The target is the large subunit of exodeoxyribonuclease VII from Acinetobacter: MSDPQLSLSEYLGTVQEVIRLTFDEPVWVRAEIRNLNVKGGHYYLELAEKDADTDKVIASCKATIWKFSASKIVLKFERETGIELASDLNVLIKIRARFDPQYGFSVNIEEIDSSFTLGEIAKRYQQIVERLTQEGLIHKNKLLPTPFDIQNVLVIAPQNAAGLGDFKKDADALERNRVCHFVYQSATFQGNTAAVSLMESVP
The starting design is a nanobody, and both chains are numbered sequentially as shown: QVQLQESGGGLVQPGGSLRLSCAASGSSIRGLDVGWYRQAPGKQREPVAISQSPDELLYAEPVKGRFTISRDNAQNKVYLQMNSLKPEDTAVYYCWLGIPGSIDDSWGQGTQVTVSS

Co-folded model of the target and the binder:
Amino acid sequence: MSDPQLSLSEYLGTVQEVIRLTFDEPVWVRAEIRNLNVKGGHYYLELAEKDADTDKVIASCKATIWKFSASKIVLKFERETGIELASDLNVLIKIRARFDPQYGFSVNIEEIDSSFTLGEIAKRYQQIVERLTQEGLIHKNKLLPTPFDIQNVLVIAPQNAAGLGDFKKDADALERNRVCHFVYQSATFQGNTAAVSLMESVP
Amino acid sequence: QVQLQESGGGLVQPGGSLRLSCAASGSSIRGLDVGWYRQAPGKQREPVAISQSPDELLYAEPVKGRFTISRDNAQNKVYLQMNSLKPEDTAVYYCWLGIPGSIDDSWGQGTQVTVSS
């Protein structure tokens, strides 16, 4: 027979085997959580990557964390970051590819790097600070690095900014522990995200 | 729609062994995740052992070294070999099947395991 033929299940079975052999080790991948649903203790996620310039989705896939593994993976993440695993977070995740001829492609998440998510949040705030500084909206402070002691932080946000209440909760905890002092000032921003600036002051 | 049916439960003395079997129909288990959960009276259903394709086996701490999960993809069956059974292992044991990437999972009706002298 010079032109072999396969059933669909035979063909997709070979695809499954290629994926198993090619992706036999888990790998670290950066992604945004586009959707997250928890049912029966299992975590069902949609992951995405957006083009930095156009904000268009250029990759996506489904991901799973089974209940068995969730306490090790998700609770560790939430303890280390202080935030819930949720949609719109940028994450660095260790994933293993899965393919089934009937149900298709997905990945299992085996680990989440908490430091990456914290770093992404900090980077966002720094970008906001830089833009506000260029626009003259940040009060002048001494910008010299200092040891950890009481610091003054100026927070500039639109009135009724979404998420400011959650920020204030964390800020109040820092003030109670004498980490820093927060000063809040309203301003108008272009965009839909609350802007928070951190100004380190020198004695 | 995947259907799961457990068998092999029963009454056994401490230190004894049982082998649970779970027959799946409606889908091949080859590319899917399968496992066993248990529920003791008055407690929440808890995971016991999971076989994740390609070759990952996960066990709850109380059963490590005593229980062995295995699967037979050709027969579409999942097994739990339970050795050195203790009274604390008394529970209804449920076969579980998870479809990676899908919110749907499937459960059997359960089989009673009782460890008592």
């Amino acid at each position: 027979m010079s032109d072999p033929q396969l059933s669909l299940s035979e063909y997709l079975g070979t695809v499954q085997e290629v994926i198993r052999l090619t992706f036999d080790e888990p790998v670290w991948v950066r992604a945004e959580i586009r959707n997250l649903n928890v049912k029966g203790g299992h975590y069902y996620l949609e992951l995405a990557e957006k083009d930095a310039d156009t904000d268009k989705v250029i990759a996506s896939c489904k991901a799973t964390i089974w209940k068995f593994s969730a306490s090790k993976i998700v609770l560790k993440f939430e303890r280390e970051t202080g935030i819930e695993l949720a949609s719109d977070l940028n994450v660095l995740i260790k994933i293993r590819a899965r393919f089934d001829p009937q149900y298709g492609f997905s990945v299992n998440i085996e680990e989440i790097d908490s430091s990456f998510t914290l770093g992404e949040i900090a980077k966002r705030y720094q970008q906001i600070v830089e833009r506000l500084t260029q626009e003259g909206l940040i009060h002048k402070n001494k910008l010299l690095p200092t040891p950890f002691d009481i610091q003054n932080v100026l927070v500039i946000a639109p009135q009724n900014a979404a998420g400011l209440g959650d920020f204030k909760k964390d800020a109040d905890a820092l003030e109670r522990n004498r980490v820093c002092h927060f000063v809040y000032q309203s301003a108008t921003f272009q965009g839909n995200t609350a802007a928070v600036s951190l100004m380190e002051s020198v004695p | 729609q995947v259907q799961l049916q457990e068998s092999g439960g029963g009454l056994v003395q401490p230190g004894g062994s049982l082998r649970l079997s779970c027959a799946a129909s409606g889908s091949s288990i080859r590319g899917l995740d399968v496992g066993w959960y248990r529920q003791a009276p008055g407690k929440q259903r808890e995971p016991v052992a999971i076989s994740q394709s390609p070759d990952e086996l996960l066990y709850a701490e109380p059963v490590k070294g005593r229980f062995t999960i295995s699967r037979d993809n050709a027969q579409n069956k999942v097994y739990l070999q339970m050795n050195s059974l203790k009274p604390e292992d008394t529970a209804v044991y449920y076969c579980w099947l998870g479809i990676p990437g899908s919110i749907d999972d499937s459960w059997g009706q359960g089989t009673q395991v009782t460890v008592s002298s």
None of what follows has been tested at the bench: the structures and the outcomes alike are computed predictions.

The first design changed Ser53 to Asp, in CDR2, and was predicted to bind far more weakly than the starting design, which stayed the running best. Ser53 had made only slight contact with the target's Arg98. With Asp there, the model no longer settled on a reliable placement of the binder. On charge alone, an acid near an arginine might have been expected to help, so the contacts do not explain this result.

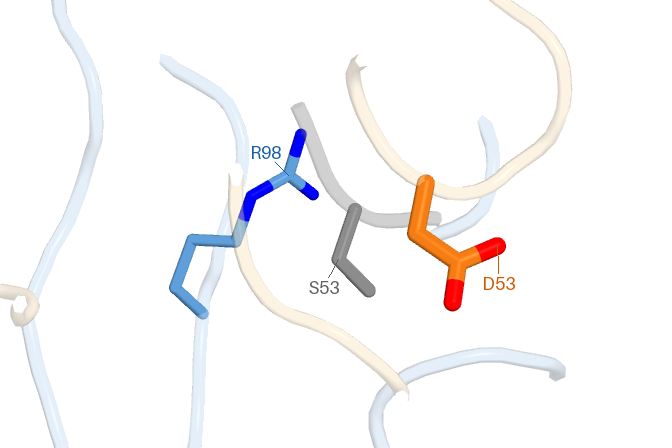
Ser53 (gray) to Asp (orange), with the target's Arg98 in blue. Each close-up shows one of several predicted models, with close polar atoms joined by dashes; the text follows the consensus of the predictions, so the two can differ.

The next design changed Gln52 to Glu, one position earlier in CDR2. It outperformed the starting design in silico and became the running best. Gln52 had lightly touched the target's Trp66 and Asn108; Glu52 touched both just as lightly, and also came near Ser69 and Arg98. A likely reason is charge: Glu brings a negative charge into the neighborhood of the positive Arg98, although no firm salt bridge was modelled.

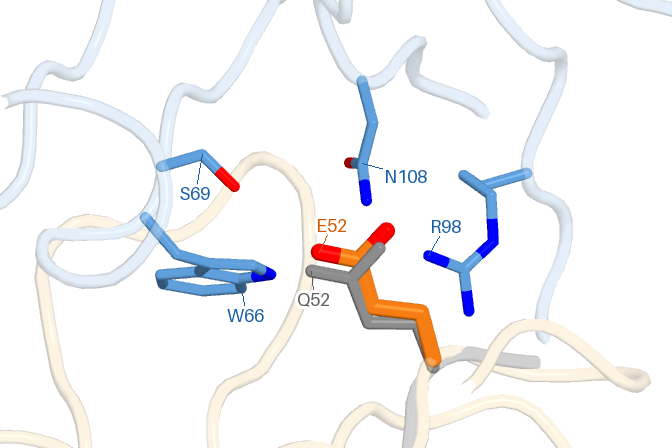
Gln52 to Glu, with the target's Trp66, Ser69, Arg98 and Asn108.

With Glu52 in place, Asp105 in CDR3 was changed to Glu. This design was predicted to bind more tightly than the running best and replaced it. Asp105 had hydrogen-bonded to the target's His42, and Glu105 made the same bond. The substitution keeps the acid and lengthens the side chain, which may let it reach His42 more comfortably, but the contact list itself shows no difference.

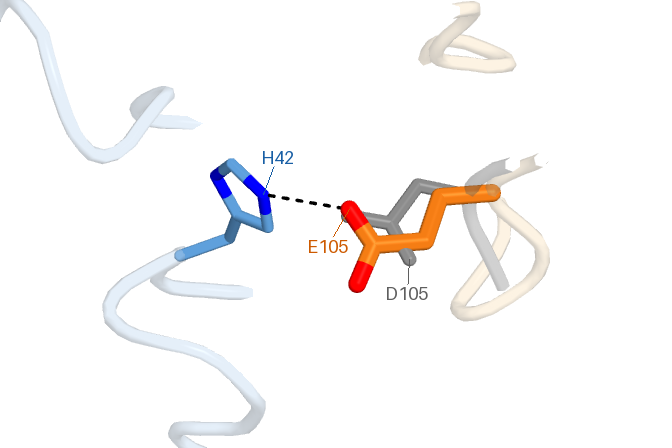
Asp105 to Glu, with the target's His42.

Ile99 to Phe, also in CDR3, came next, and it scored far below the running best, which was kept. Both side chains packed against the target's Tyr103, but with Phe the whole binder shifted. Tyr37, Pro47 and Ile50 of the binder picked up contacts with His42, Lys67 and Trp66, while Ser27 lost its hydrogen bond to Gln102, Leu32 its packing on Asp100, and Asp33 its hydrogen bond to Trp66. The larger aromatic ring probably did not fit in the space that Ile had filled.

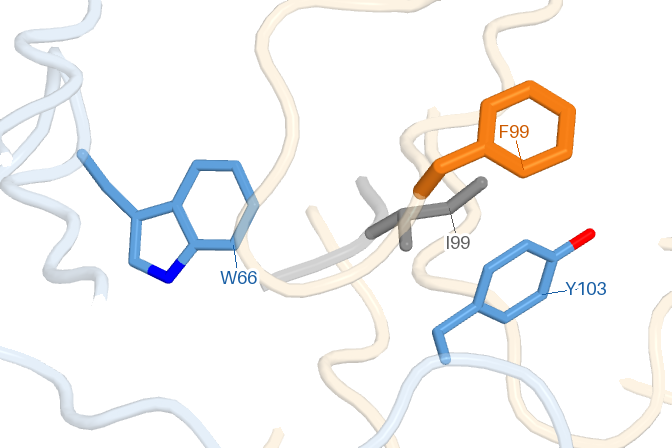
Ile99 to Phe, with the target's Trp66 and Tyr103.

Asp33 sits in CDR1, and in the running best it did several jobs at once: a salt bridge with the target's Arg98, hydrogen bonds to Trp66 and Asn108, and packing against Trp66. Changing Asp33 to Leu gave a design predicted to bind far more weakly, so the running best stood. No dependable pose was found for it. Leu can offer neither charge nor hydrogen bonds, which plausibly left Arg98 without its partner.

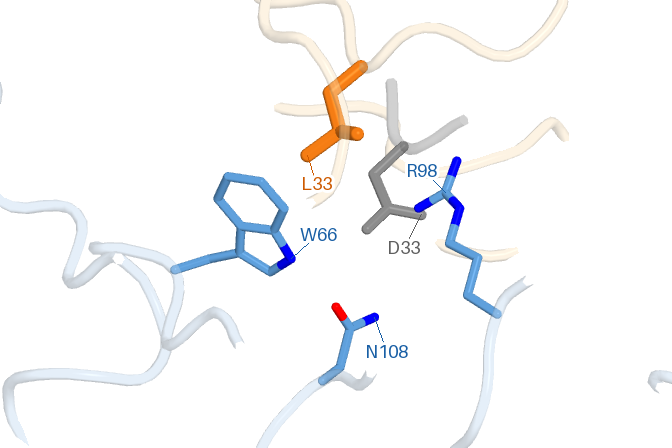
Asp33 to Leu, with the target's Trp66, Arg98 and Asn108.

A gentler substitution at the same position, Asp33 to Asn, also underperformed the running best by a wide margin and was not carried forward. Asn is close to Asp in size and can still form hydrogen bonds, but it has no negative charge. Again the model gave no trustworthy pose. Taken with the Leu design, this suggests that the charge facing Arg98 matters, and that polarity alone does not replace it.

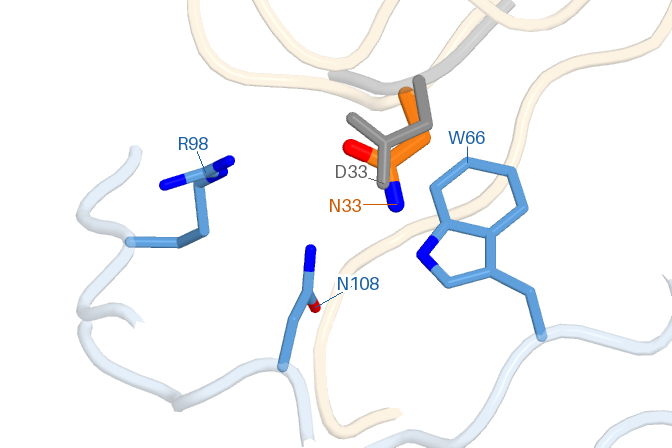
Asp33 to Asn, with the target's Trp66, Arg98 and Asn108.

Gly26 to Ser, at the start of CDR1, was predicted to bind more weakly than the running best, which remained in place. Gly26 had only brushed the target's Gln102, and Ser26 held no lasting contact with the target at all. So slight a change at the interface does not account for the drop. The added side chain may have disturbed the loop, but that is a guess.

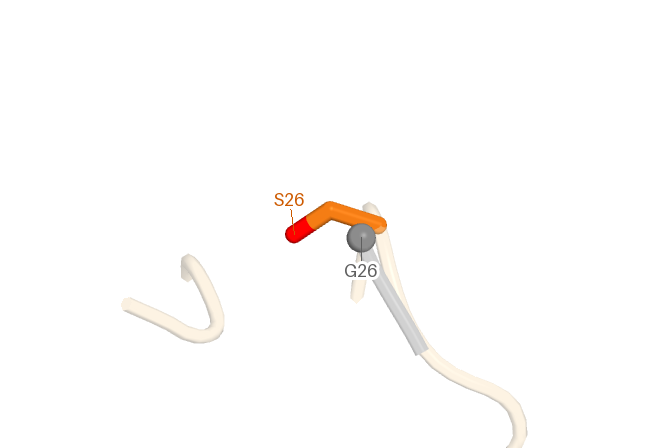
Gly26 to Ser, where no target residue lies close enough to be drawn.

In CDR3, Gly101 to Val scored below the running best and was set aside. The backbone of Gly101 had hydrogen-bonded to the target's Thr64; that of Val101 bonded to Lys62 instead, while its side chain packed on Lys62 and Tyr103. Other packing appeared too, from Arg30, Glu52 and Pro100. Against this, the backbones of Ser53, Pro100 and Ile103 lost their hydrogen bonds to Arg98, Ser106 and Tyr44. The bulk of Val probably forced the loop to move, and the new packing did not make up for the lost bonds.

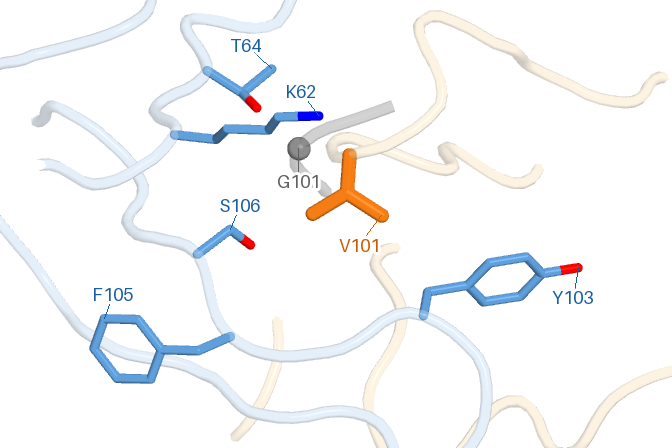
Gly101 to Val, with the target's Lys62, Thr64, Tyr103, Phe105 and Ser106.

Ser102 to Gly, the neighboring position, came out level with the running best, which was therefore retained. Both residues made only faint contact with the target's Tyr44. The backbone hydrogen bond from Ile103 to Tyr44 disappeared, yet the prediction hardly moved, which suggests that neither the Ser side chain nor that bond contributes much.

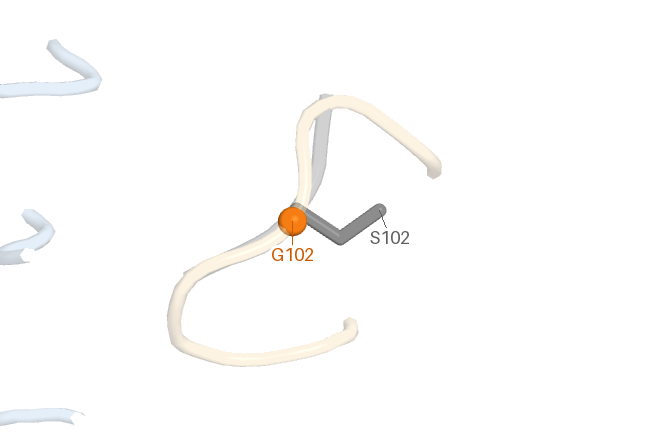
Ser102 to Gly, where no target residue lies close enough to be drawn.

Pro100 to Ser, again in CDR3, was also about even with the running best and did not replace it. Pro100 had packed on the target's Trp66 and Arg98, with a backbone hydrogen bond to Ser106. Ser100 gave up that packing, kept the backbone bond, and added side-chain hydrogen bonds to Thr64, Ser106 and Asn108. Nearby, Ile103 again lost its bond to Tyr44. The small polar side chain seems to have traded packing for hydrogen bonds at no net gain.

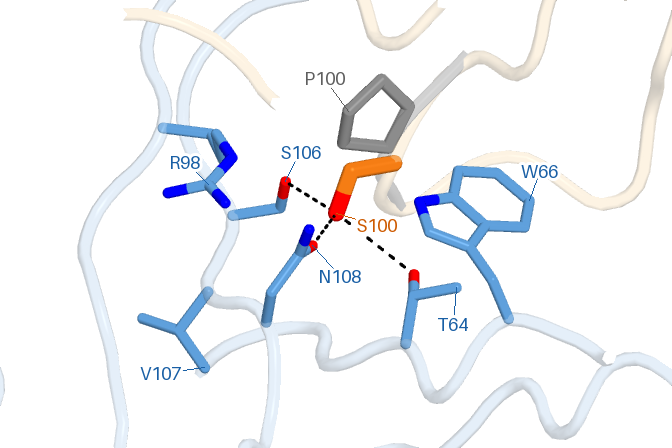
Pro100 to Ser, with the target's Thr64, Trp66, Arg98, Ser106, Val107 and Asn108.

Ser27 to Asp, in CDR1, made no clear difference in the predictions, and the running best stayed. Ser27 had hydrogen-bonded to the target's Gln102; Asp27 held no steady contact, and the binder shifted. Leu32 lost its packing on Asp100, and Asp33 its hydrogen bonds to Trp66 and Asn108, while Tyr37 and Pro47 gained contacts with His42 and Lys67. These gains may have offset the losses. The bond from Ser27, at least, does not look essential.

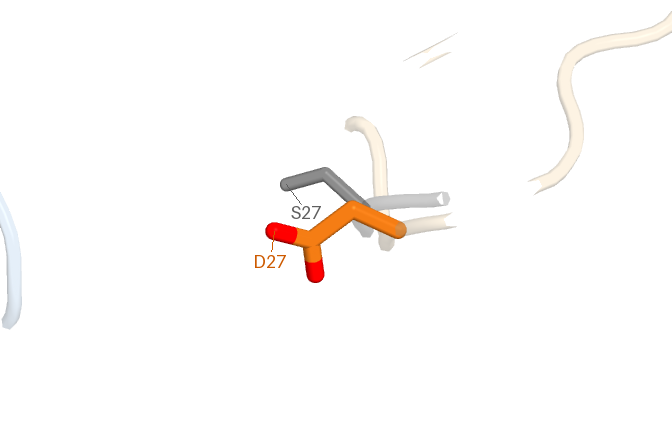
Ser27 to Asp, with the old binder laid onto the new pose and no target residue close enough to be drawn.

Leu32 to Val, also in CDR1, was predicted to bind far more weakly than the running best, which was kept. Leu32 had packed on the target's Asp100 and Tyr103. Val32 only skimmed Arg98 and Asp100 and no longer reached Tyr103. Val is also greasy but shorter, so the likeliest cause is lost packing against that aromatic ring.

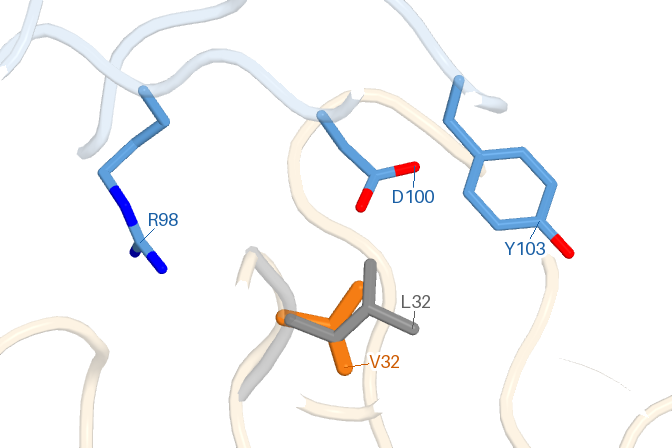
Leu32 to Val, with the target's Arg98, Asp100 and Tyr103.

Glu56 to Trp, in CDR2, matched the running best without displacing it. Glu56 had formed a salt bridge with the target's Arg96 but also sat near Glu110, which carries the same charge. Trp56 packed on Pro26, Arg96 and Glu110 and hydrogen-bonded to Glu110, while Glu52 took up a salt bridge with Arg96. Losing one salt bridge and one repulsion, and gaining packing, may roughly balance.

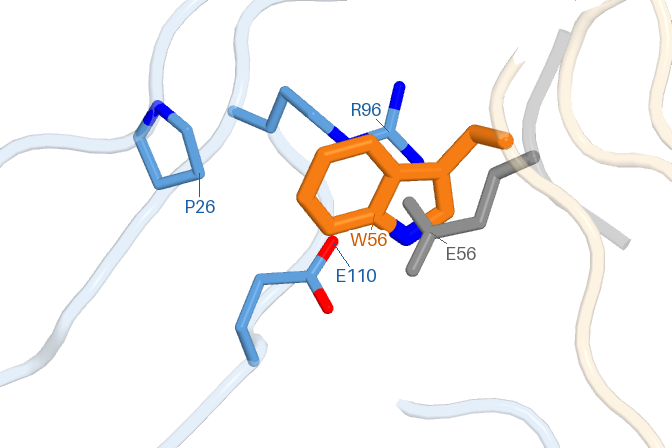
Glu56 to Trp, with the target's Pro26, Arg96 and Glu110.

Pro100 was then changed to Leu, and this design fell far below the running best, which was unchanged. Leu100 packed on the target's Arg98 and Ser106 but lost both the packing on Trp66 and the backbone hydrogen bond to Ser106. Ser100 had lost the Trp66 packing too, yet kept that backbone bond and held level. The bond to Ser106 may therefore be the more important of the two.

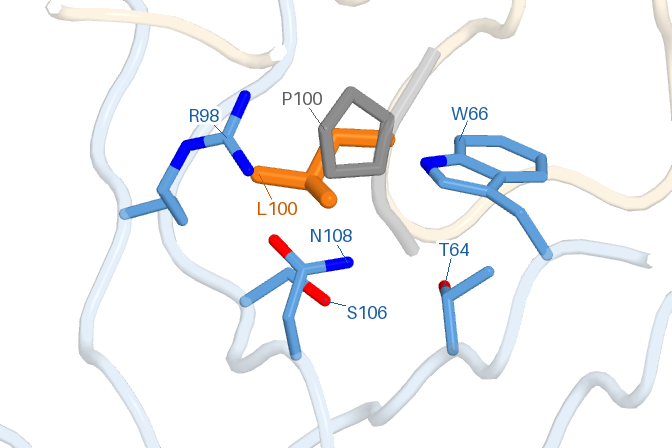
Pro100 to Leu, with the target's Thr64, Trp66, Arg98, Ser106 and Asn108.

Glu105 to Tyr underperformed the running best in silico and was dropped. Glu105 had hydrogen-bonded to the target's His42; Tyr105 packed on Lys39 and His42 instead. An aromatic ring brings more surface but no negative charge, and here that exchange appears unfavorable.

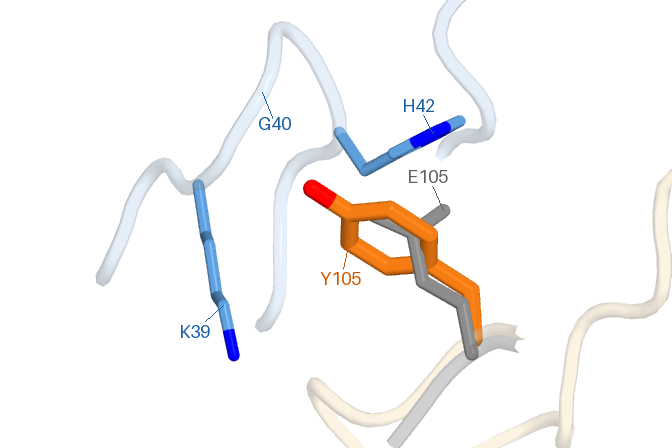
Glu105 to Tyr, with the target's Lys39, Gly40 and His42.

Trp96 in CDR3 packed on the target's His42 and Trp66. Trp96 to Tyr was predicted to bind far more weakly, and the running best held. The binder could no longer be placed with confidence. Tyr is still aromatic but smaller, so it probably fills this space less well.

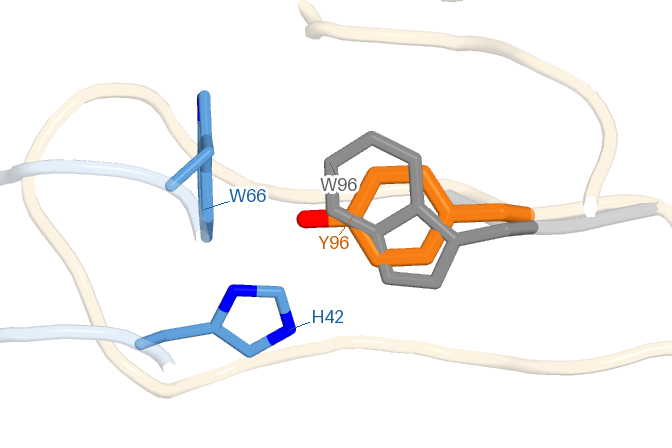
Trp96 to Tyr, laid onto the earlier design's pose, with the target's His42 and Trp66.

Trp96 to Thr likewise scored far below the running best, again without a reliable pose. Thr is small and has no ring to set against His42 and Trp66, which fits the result for Tyr.

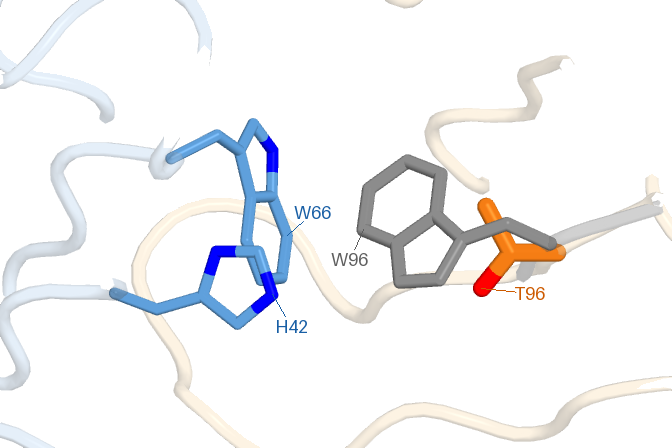
Trp96 to Thr, laid onto the earlier design's pose, with the target's His42 and Trp66.

The overall best is thus the starting design with Gln52 to Glu and Asp105 to Glu, predicted to bind far more tightly than the start, though its modelled interface is only moderately certain: QVQLQESGGGLVQPGGSLRLSCAASGSSIRGLDVGWYRQAPGKQREPVAISESPDELLYAEPVKGRFTISRDNAQNKVYLQMNSLKPEDTAVYYCWLGIPGSIDESWGQGTQVTVSS

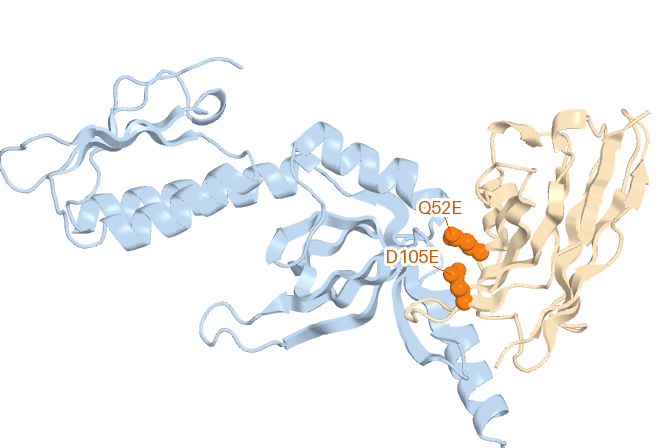
The whole final complex, with the target in pale blue, the binder in pale orange and the side chains that differ from the start as orange spheres.

The predictions favor a binder that answers this target's mix of positive charge and exposed aromatic rings. Position 33 needs Asp, whose charge faces Arg98; neither Asn nor Leu replaced it. Position 96 needs the full size of Trp against His42 and Trp66. Near Tyr103, Leu at 32 and Ile at 99 were favored, with Val too short at the first and Phe apparently too large at the second. Glu suits 52, near Arg98, and 105, beside His42, where it ranked above both Asp and Tyr. Acid is not welcome everywhere near Arg98, however, since Asp at 53 fared badly. Position 101 favors Gly, and so does 26, for less obvious reasons. Position 100 accepts Pro or Ser but not Leu, while 27, 56 and 102 tolerated the substitutions tried. Pro47, Ile50 and Leu58 pack on the target's Phe68, but no substitution tested them. What to avoid, then, is removing the charge at 33, shrinking the side chains at 32 or 96, and adding bulk at 99 or 101.